Reading the interface between a nanobody and an anti-sigma factor antagonist

The surface this binder covers is a mostly helical patch on an anti-sigma factor antagonist from Spirochaetia, with nonpolar side chains in the middle and polar and charged groups around them. The binder is a nanobody, which reaches the patch with its three CDR loops and part of its framework. All structures and changes in binding described here are computed, and none is confirmed by measurement.

Target sequence: MQIEVRNLERASILNLKGRLDLEHVARLSESVMEALNRSQKYIVLNMIDVTDISSTGIGRILQLSRECESRGAALALSDPSAVVEYVLDLARLKDIFQIYASDQEALEKLQR

Starting nanobody: EVQLVESGGGLVQAGGSLRLSCVASGITISDDAQAWYRQPPGNERDWVATILEDYAAYADSVKGRFTVSRDNAKNTLYLQMNSLEPEDTATYYCWDGDDKIWGQGTLVTVSS

The two are predicted to dock like this:
């Protein structure tokens, strides 16, 4: 899994590419924690290029969302790929995350 | 080999209770999502419940009557079914979100 980070004034956009599963969740955690250590208030996980996701990957995102909240920040998902949509639907986990169609929509909603 | 094996199904009268078990082998279920689905005779599989960490969700038709839980030490997922109705008659399947696999199912028949 590759992660491309774009840092804005108060937000980080993390573009996830590849597989988000047990073997790759450490890279995601490191990137989110780095953004939090930069005092970012909004973290957006762009998922357009996620080619596979496991429920362990979903559970890690939930843990990271809770960590963001504990530090006064917010985490959202954007632009989920077809496979991400499918797995979240099948697991019925879409409602536990803030999910938006684009990075821009996520930033607009999170800042409120 | 990764397997999920359901058990605990049977014939029960309306108003009765059953507890289903799903034993996992070859995988560890502690940090991923598991779900129960059911397939009524002649129908498609319907979602029943999902568990991820301390989060649990239920289909509207079973809320208040069914409880999903797991025992990580026994690598086992449970479904407690109370106040059973004839409409609950189905083959019940467990699903693991990491390997995206299903068990073979256990039949529950609720007589009126």
């Amino acid at each position: 899994m590759q992660i491309e980070v774009r840092n804005l004034e108060r937000a980080s956009i993390l573009n996830l590419k590849g597989r988000l599963d047990l073997e790759h969740v450490a890279r995601l955690s490191e990137s989110v924690m780095e953004a939090l250590n930069r005092s970012q208030k909004y973290i957006v996980l762009n998922m357009i290029d996620v080619t596979d996701i496991s429920s362990t990957g979903i559970g890690r995102i939930l843990q990271l969302s809770r960590e963001c909240e504990s530090r006064g920040a917010a985490l959202a998902l954007s632009d989920p790929s077809a496979v991400v949509e499918y797995v979240l639907d099948l697991a019925r986990l879409k409602d536990i995350f803030q999910i938006y169609a684009s990075d821009q929509e996520a930033l607009e909603k999170l800042q409120r | 080999e990764v397997q999920l094996v359901e058990s605990g199904g049977g014939l029960v009268q309306a108003g009765g209770s059953l507890r289903l078990s799903c034993v996992a082998s070859g995988i560890t279920i502690s940090d991923d999502a598991q779900a129960w689905y059911r397939q009524p005779p002649g129908n498609e599989r319907d979602w029943v419940a999902t568990i991820l960490e301390d989060y649990a969700a239920y289909a509207d038709s079973v809320k208040g009557r069914f409880t999903v839980s797991r025992d990580n030490a026994k690598n086992t997922l449970y479904l407690q079914m109370n106040s059973l109705e004839p409409e609950d008659t189905a083959t019940y399947y467990c699903w693991d979100g990491d390997d995206k696999i299903w068990g073979q199912g256990t039949l529950v028949t609720v007589s009126s």

Residues are numbered sequentially along each chain, not by an antibody scheme. Every edit is to the binder, and the residues it touches are the target's. Each round is compared with the parent sequence, the best design up to that point.

Round 1 makes Glu53→Leu in CDR2, where the glutamate hydrogen-bonds to the target's Gln63 and forms a salt bridge with Arg66. The edit is predicted to favor binding, and it enters the parent sequence. Leucine gives up both polar links and lies against Gly59 and Gln63. Glycine leaves a bare spot on a helix, and covering it may be worth more than an exposed ion pair.

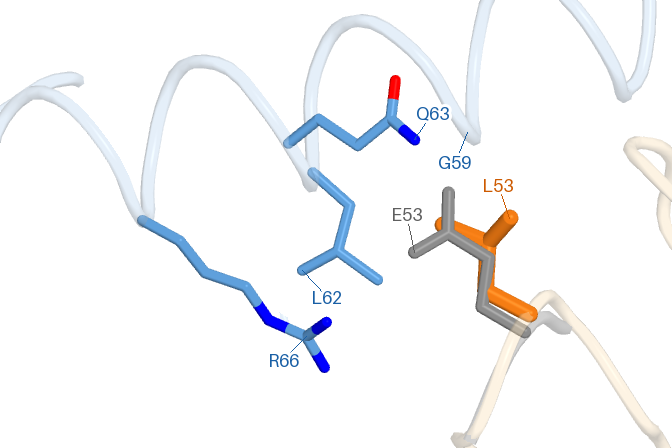
Glu53→Leu near the target's Gly59, Gln63 and Arg66, with the old side chain gray, the new one orange and target residues blue. Throughout, dashed lines are the polar contacts of just the one model drawn; only those that persist from model to model count as bonds in the text.

Round 2 tries Tyr55→Val in CDR2, replacing a ring that rests on the target's Leu93 and Ile96. Given this edit, the model would expect diminished binding. Valine only grazes Leu62, Arg66 and Ile96, and is probably too short to cover the same nonpolar surface.

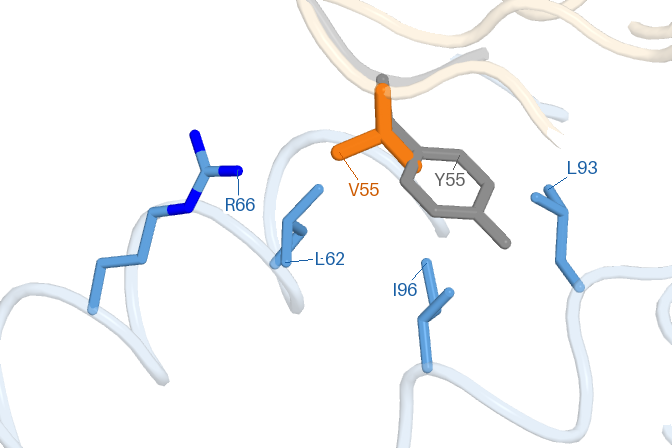
Tyr55→Val beside the target's Leu62, Arg66, Leu93 and Ile96.

Round 3 combines Asp31→Glu/Leu52→Ile/Leu53→Phe/Gly97→Ser. Asp31 in CDR1 brushes the target's Ser55 and Thr56, the leucines cover Gly59, Leu93 and Gln63 between them, and Gly97 in CDR3 bonds backbone to backbone with Ser55. Once these edits are made, the modelled interaction is severely undermined. No reliable complex emerges, so there are no contacts to single out a cause.

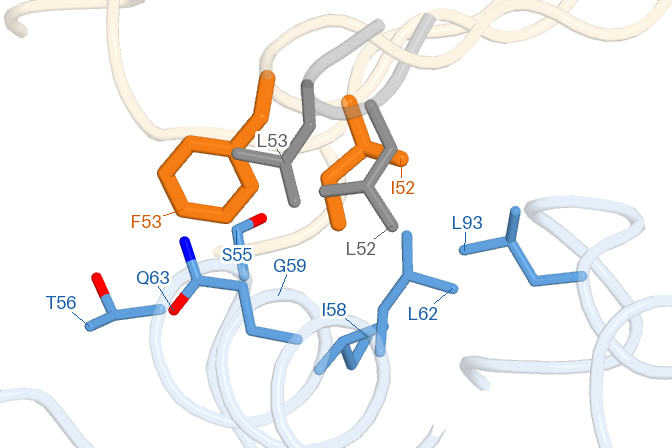
Leu52→Ile and Leu53→Phe near the target's Gly59, Gln63 and Leu93.

Round 4 makes Asp32→Arg/Ala33→Ile/Tyr55→Val/Lys100→Gln. In CDR1, Asp32 leans on the target's Ser55 and the backbone of Ala33 bonds to it. Tyr55 covers Leu93 and Ile96, while Lys100 in CDR3 pairs with the target's Asp52 and contacts Ile53 and Val87. Our model estimates that the set diminishes binding. Ile33 adds packing on Ser55, Ile58, Ala91 and Leu93, but the Lys100 salt bridge goes, as do hydrogen bonds from the binder's Gly97 and Asp98. These losses plausibly outweigh the gain.

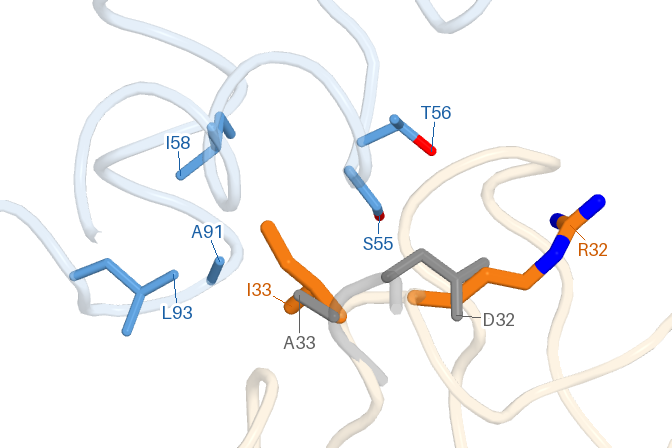
Ala33→Ile and Asp32→Arg near the target's Ser55, Ile58, Ala91 and Leu93.

Round 5 tests Ala33→Lys alone, at the residue whose backbone bonds to the target's Ser55. This edit is predicted to strongly disfavor binding, and the model cannot place the binder with confidence. A long, charged side chain probably fits poorly in the nonpolar space that isoleucine reaches in round 4.

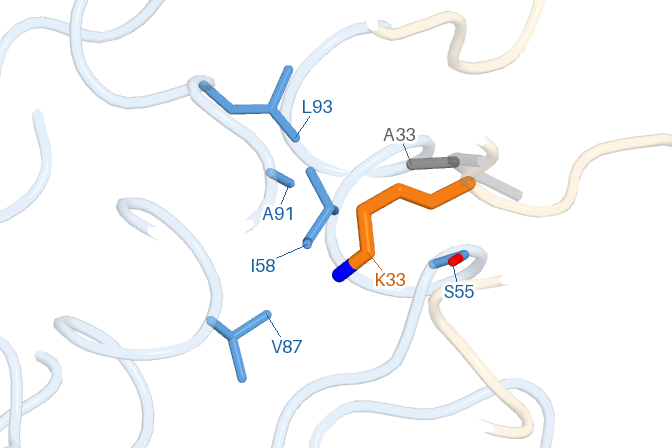
Ala33→Lys among the target's Ser55, Ile58, Val87, Ala91 and Leu93.

Round 6 pairs Ala33→Val/Gly97→Leu, at two residues that hold the target's Ser55 through their backbones. Given these edits, the model would expect improved binding, and both join the parent sequence. Val33 keeps its hydrogen bond and settles against Ser55 and Leu93, while Leu97 trades its bond for contact with Val87. Filling space over nonpolar surface likely helps, though the credit cannot be divided.

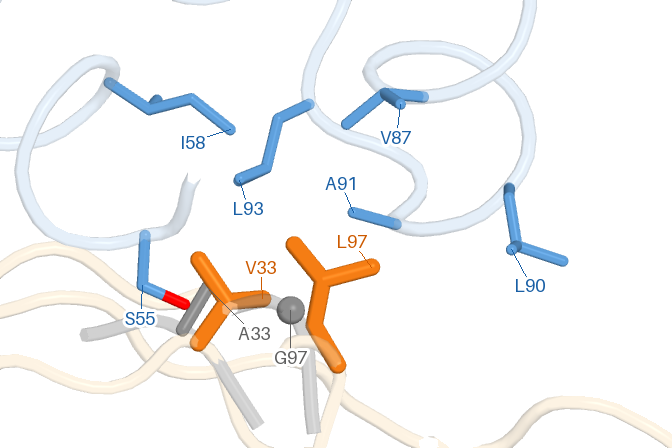
Ala33→Val and Gly97→Leu facing the target's Ser55, Val87 and Leu93.

Round 7 makes Leu53→Trp/Asp54→Phe/Leu97→Gln/Asp98→Tyr. The leucines cover the target's Gly59, Gln63 and Val87, Asp54 pairs with Arg66, and Asp98 hydrogen-bonds to Ser55. Once these are in place, the predicted interaction is greatly weakened, and the pose becomes uncertain. Swapping both acids for bulky rings may be responsible, but no edit is isolated.

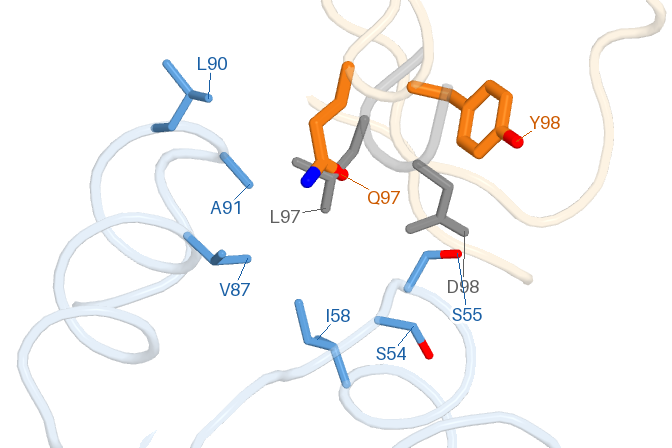
Leu97→Gln and Asp98→Tyr near the target's Ser54, Ser55 and Val87.

Round 8 brings Asp32→Gln/Thr50→Leu/Leu53→Tyr/Tyr55→Phe. Asp32 now only skims the target's Ser55, Thr50 in CDR2 bonds to the backbone of Ala91, Leu53 covers Gly59 and Gln63, and Tyr55 covers Leu93 and Ile96. Our model estimates a large drop in binding and offers no trustworthy pose. Leucine lacks the hydroxyl of Thr50, which is one possible cause.

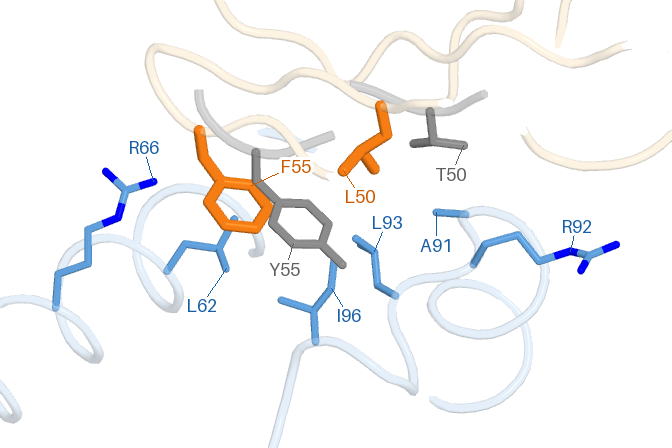
Tyr55→Phe and Thr50→Leu near the target's Ala91, Leu93 and Ile96.

Round 9 makes Tyr55→Val/Ala56→Lys, changing the ring over the target's Leu93 and Ile96 and a neighbor with no lasting contact. The pair has a roughly neutral predicted influence on binding and is not kept. Val55 again makes only glancing contact, and Lys56 finds no partner. The contacts do not explain the difference from round 2, so the ring's value may depend on the surrounding sequence.

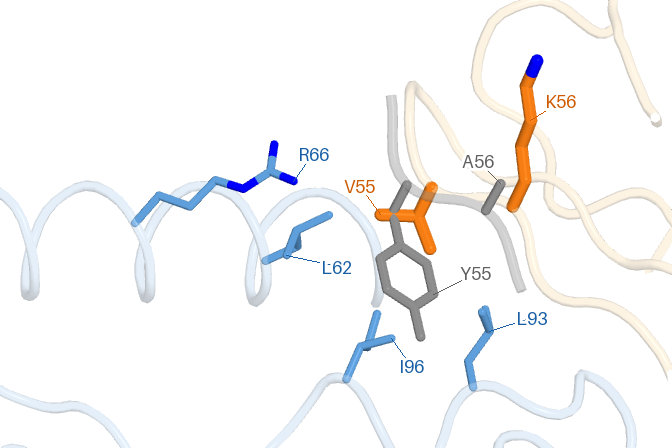
Tyr55→Val and Ala56→Lys near the target's Leu62, Arg66 and Ile96.

Round 10 tests Asp31→Gly, where the aspartate lightly touches the target's Ser55 and Thr56. Given this edit, the model would expect essentially unaltered binding, and the parent sequence stands. Glycine still brushes Ser55, suggesting that this side chain contributes little.

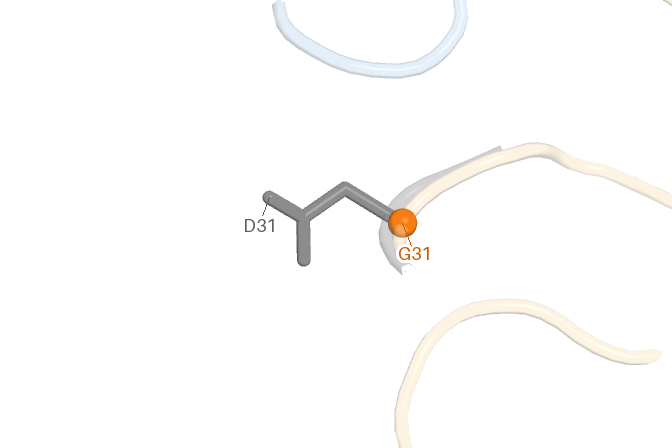
Asp31→Gly, with no target residue close enough to be drawn.

Round 11 makes Leu97→Met/Asp98→Glu in CDR3. Leu97 sits on the target's Val87, and Asp98 bonds to both the side chain and backbone of Ser55. Once these edits are made, the computed interaction is sharply undermined. Met97 reaches Ile58 as well as Val87, but Glu98 keeps only the backbone bond. The charge is unchanged, so the extra length may misplace the carboxylate.

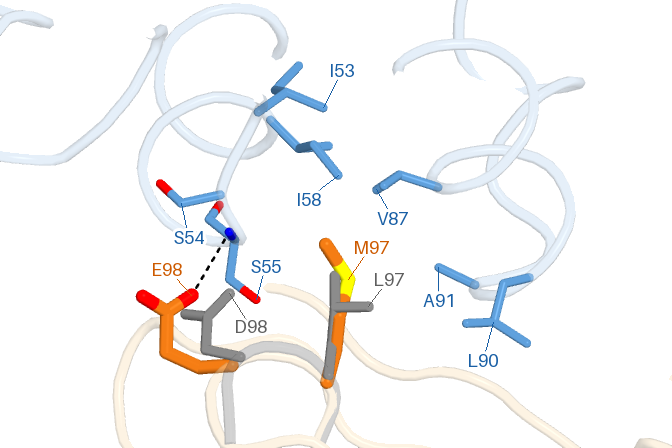
Leu97→Met and Asp98→Glu near the target's Ser55, Ile58 and Val87.

Round 12 combines Thr50→Val/Leu53→Tyr/Tyr55→Met/Asp98→Thr. Thr50 and Asp98 bond to the target's Ala91 and Ser55, Leu53 lies over Gly59 and Gln63, and Tyr55 lies over Leu93 and Ile96. Our model estimates much weaker binding, with no dependable arrangement of the chains. Disturbing polar anchors in two loops at once could account for this.

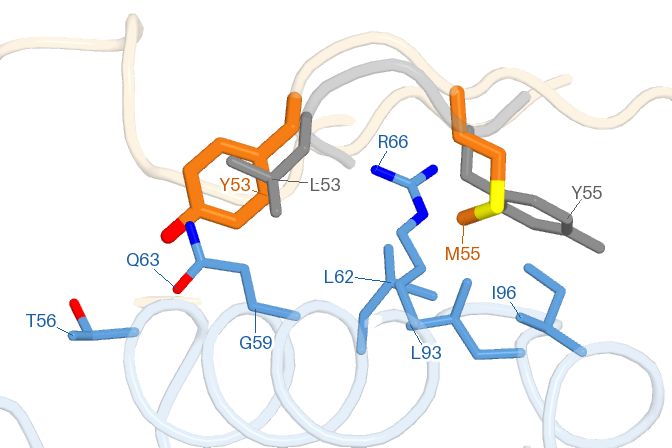
Leu53→Tyr and Tyr55→Met near the target's Gly59, Gln63, Leu93 and Ile96.

Round 13 makes Thr50→Arg/Leu52→Arg/Ala57→Ser/Asp98→Ile. Besides the Thr50 and Asp98 bonds to the target's Ala91 and Ser55, this affects Leu52 on Ile58 and Gly59, and Ala57 at the fringe of Arg92. The set is predicted to heavily disfavor binding, and no convincing complex forms. Arginines would bring bulk and charge onto nonpolar surface, though the loss of Asp98 may matter as much.

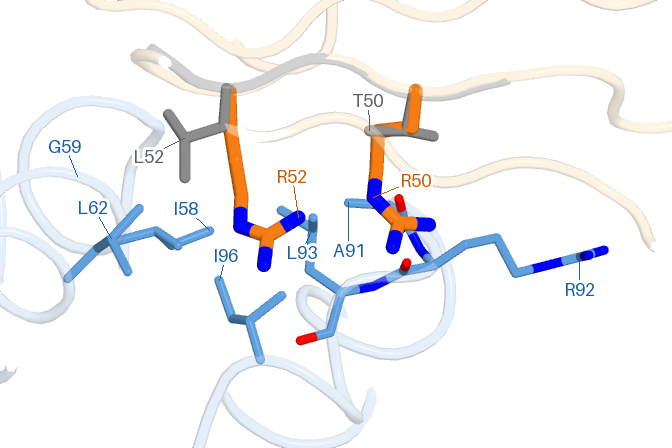
Leu52→Arg and Thr50→Arg, laid onto the parent's pose, near the target's Ile58, Gly59, Ala91 and Leu93.

Round 14 pairs Asp54→Glu/Leu97→Met, at the residues meeting the target's Arg66 and Val87. Given these edits, the model would expect reduced binding. Yet Glu54 keeps the salt bridge, and Met97 spreads over Ser54, Ser55, Ile58 and Val87, so the contacts do not explain the loss. Round 11 shares Met97 and falls further, which casts suspicion on its Glu98.

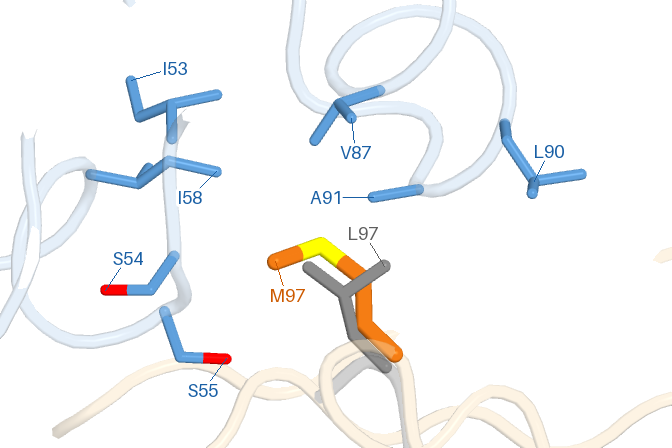
Leu97→Met near the target's Ser54, Ser55, Ile58 and Val87.

Round 15 makes Val33→Asn/Asp54→Tyr/Trp95→Phe/Leu97→His. Val33 touches the target's Ser55 and Leu93, Asp54 pairs with Arg66, and Trp95 and Leu97 in CDR3 rest on Leu90 and Val87. Once these edits are made, the modelled interaction is badly weakened and its geometry unresolved. Polar groups at the nonpolar center and a lost salt bridge are both plausible causes.

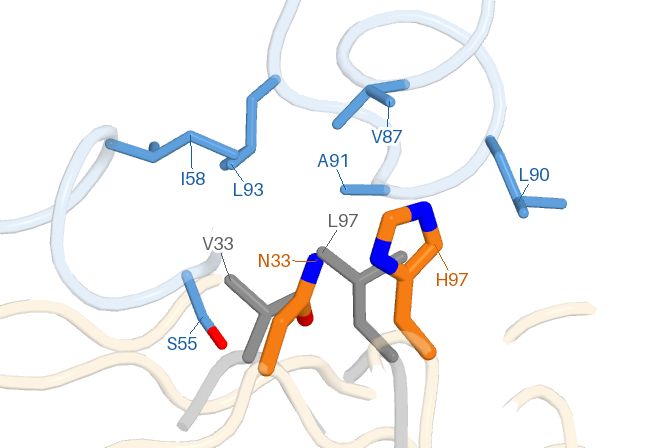
Val33→Asn and Leu97→His near the target's Ser55, Val87 and Leu93.

Round 16 tests Ala57→Pro in CDR2, where alanine just reaches the target's Arg92. Our model estimates little change in binding, and the edit is left behind. Proline skims Arg92 and Leu93, apparently tolerated while adding nothing substantial.

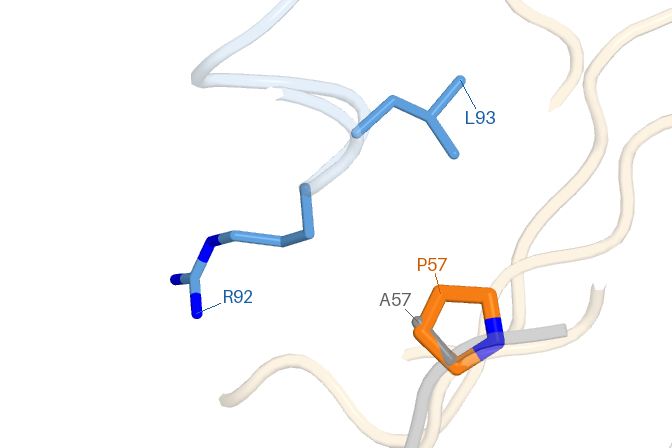
Ala57→Pro beside the target's Arg92 and Leu93.

Round 17 combines Asp31→Gly/Asp32→Ala/Ala57→Lys/Lys100→Gln. The aspartates graze the target's Ser55, Ala57 grazes Arg92, and Lys100 no longer holds a steady contact. The set is predicted to favor binding and becomes the parent sequence. Lys57 bonds to the backbone of Arg92 and forms a salt bridge with the target's Asp95, while the other new residues touch only lightly. The binder's Leu97 also extends onto Leu90 and Ala91, and Leu52 regains Leu93. Lys57 is the likeliest contributor, but it is not tested alone.

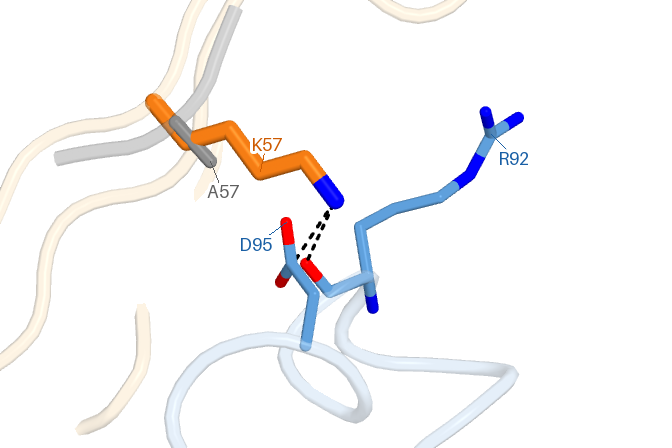
Ala57→Lys beside the target's Arg92 and Asp95.

Round 18 makes Gly31→Asp/Asp98→Phe. Gly31 brushes the target's Ser55 and Thr56, while Asp98 lies against Ser54 and bonds to Ser55. Given these edits, the model would expect greatly diminished binding. Asp31 touches as lightly as glycine, Phe98 makes no hydrogen bonds, and the packing gained in round 17 disappears. Since position 31 matters little in round 10, Phe98 is the probable cause.

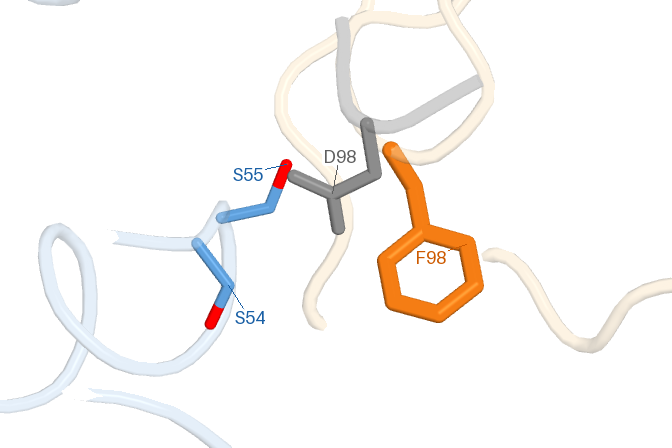
Asp98→Phe beside the target's Ser54 and Ser55.

The best design is that of round 17, carrying Asp31→Gly/Asp32→Ala/Ala33→Val/Glu53→Leu/Ala57→Lys/Gly97→Leu/Lys100→Gln. It has a confidently modelled interface and is predicted to bind far better than the start.

Final nanobody: EVQLVESGGGLVQAGGSLRLSCVASGITISGAVQAWYRQPPGNERDWVATILLDYAKYADSVKGRFTVSRDNAKNTLYLQMNSLEPEDTATYYCWDLDDQIWGQGTLVTVSS

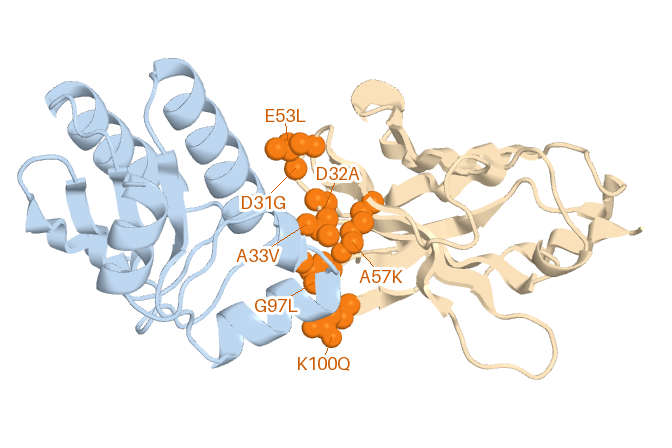
The final complex, with the target pale blue, the binder pale orange and side chains that differ from the start as orange spheres.

For this target, the predictions favor medium-sized aliphatic side chains at the center: the binder's Val33, Leu52, Leu53 and Leu97, over the target's Ile58, Gly59, Val87, Ala91 and Leu93. The binder's Trp95 covers Leu90, its framework Trp47 lies against Arg92, and its Tyr55 covers Leu93 and Ile96, though that ring is not always needed.

Around this center, the favored designs use well-placed polar groups: Asp98 for the target's Ser55, Thr50 for the backbone of Ala91, Asp54 for Arg66 and Lys57 for Asp95. Binder position 31 appears tolerant. The predictions argue against lysine at position 33 and, on evidence from combined edits only, against replacing Asp98 or Thr50, putting aromatic rings at position 53, or bringing polar side chains into the nonpolar center.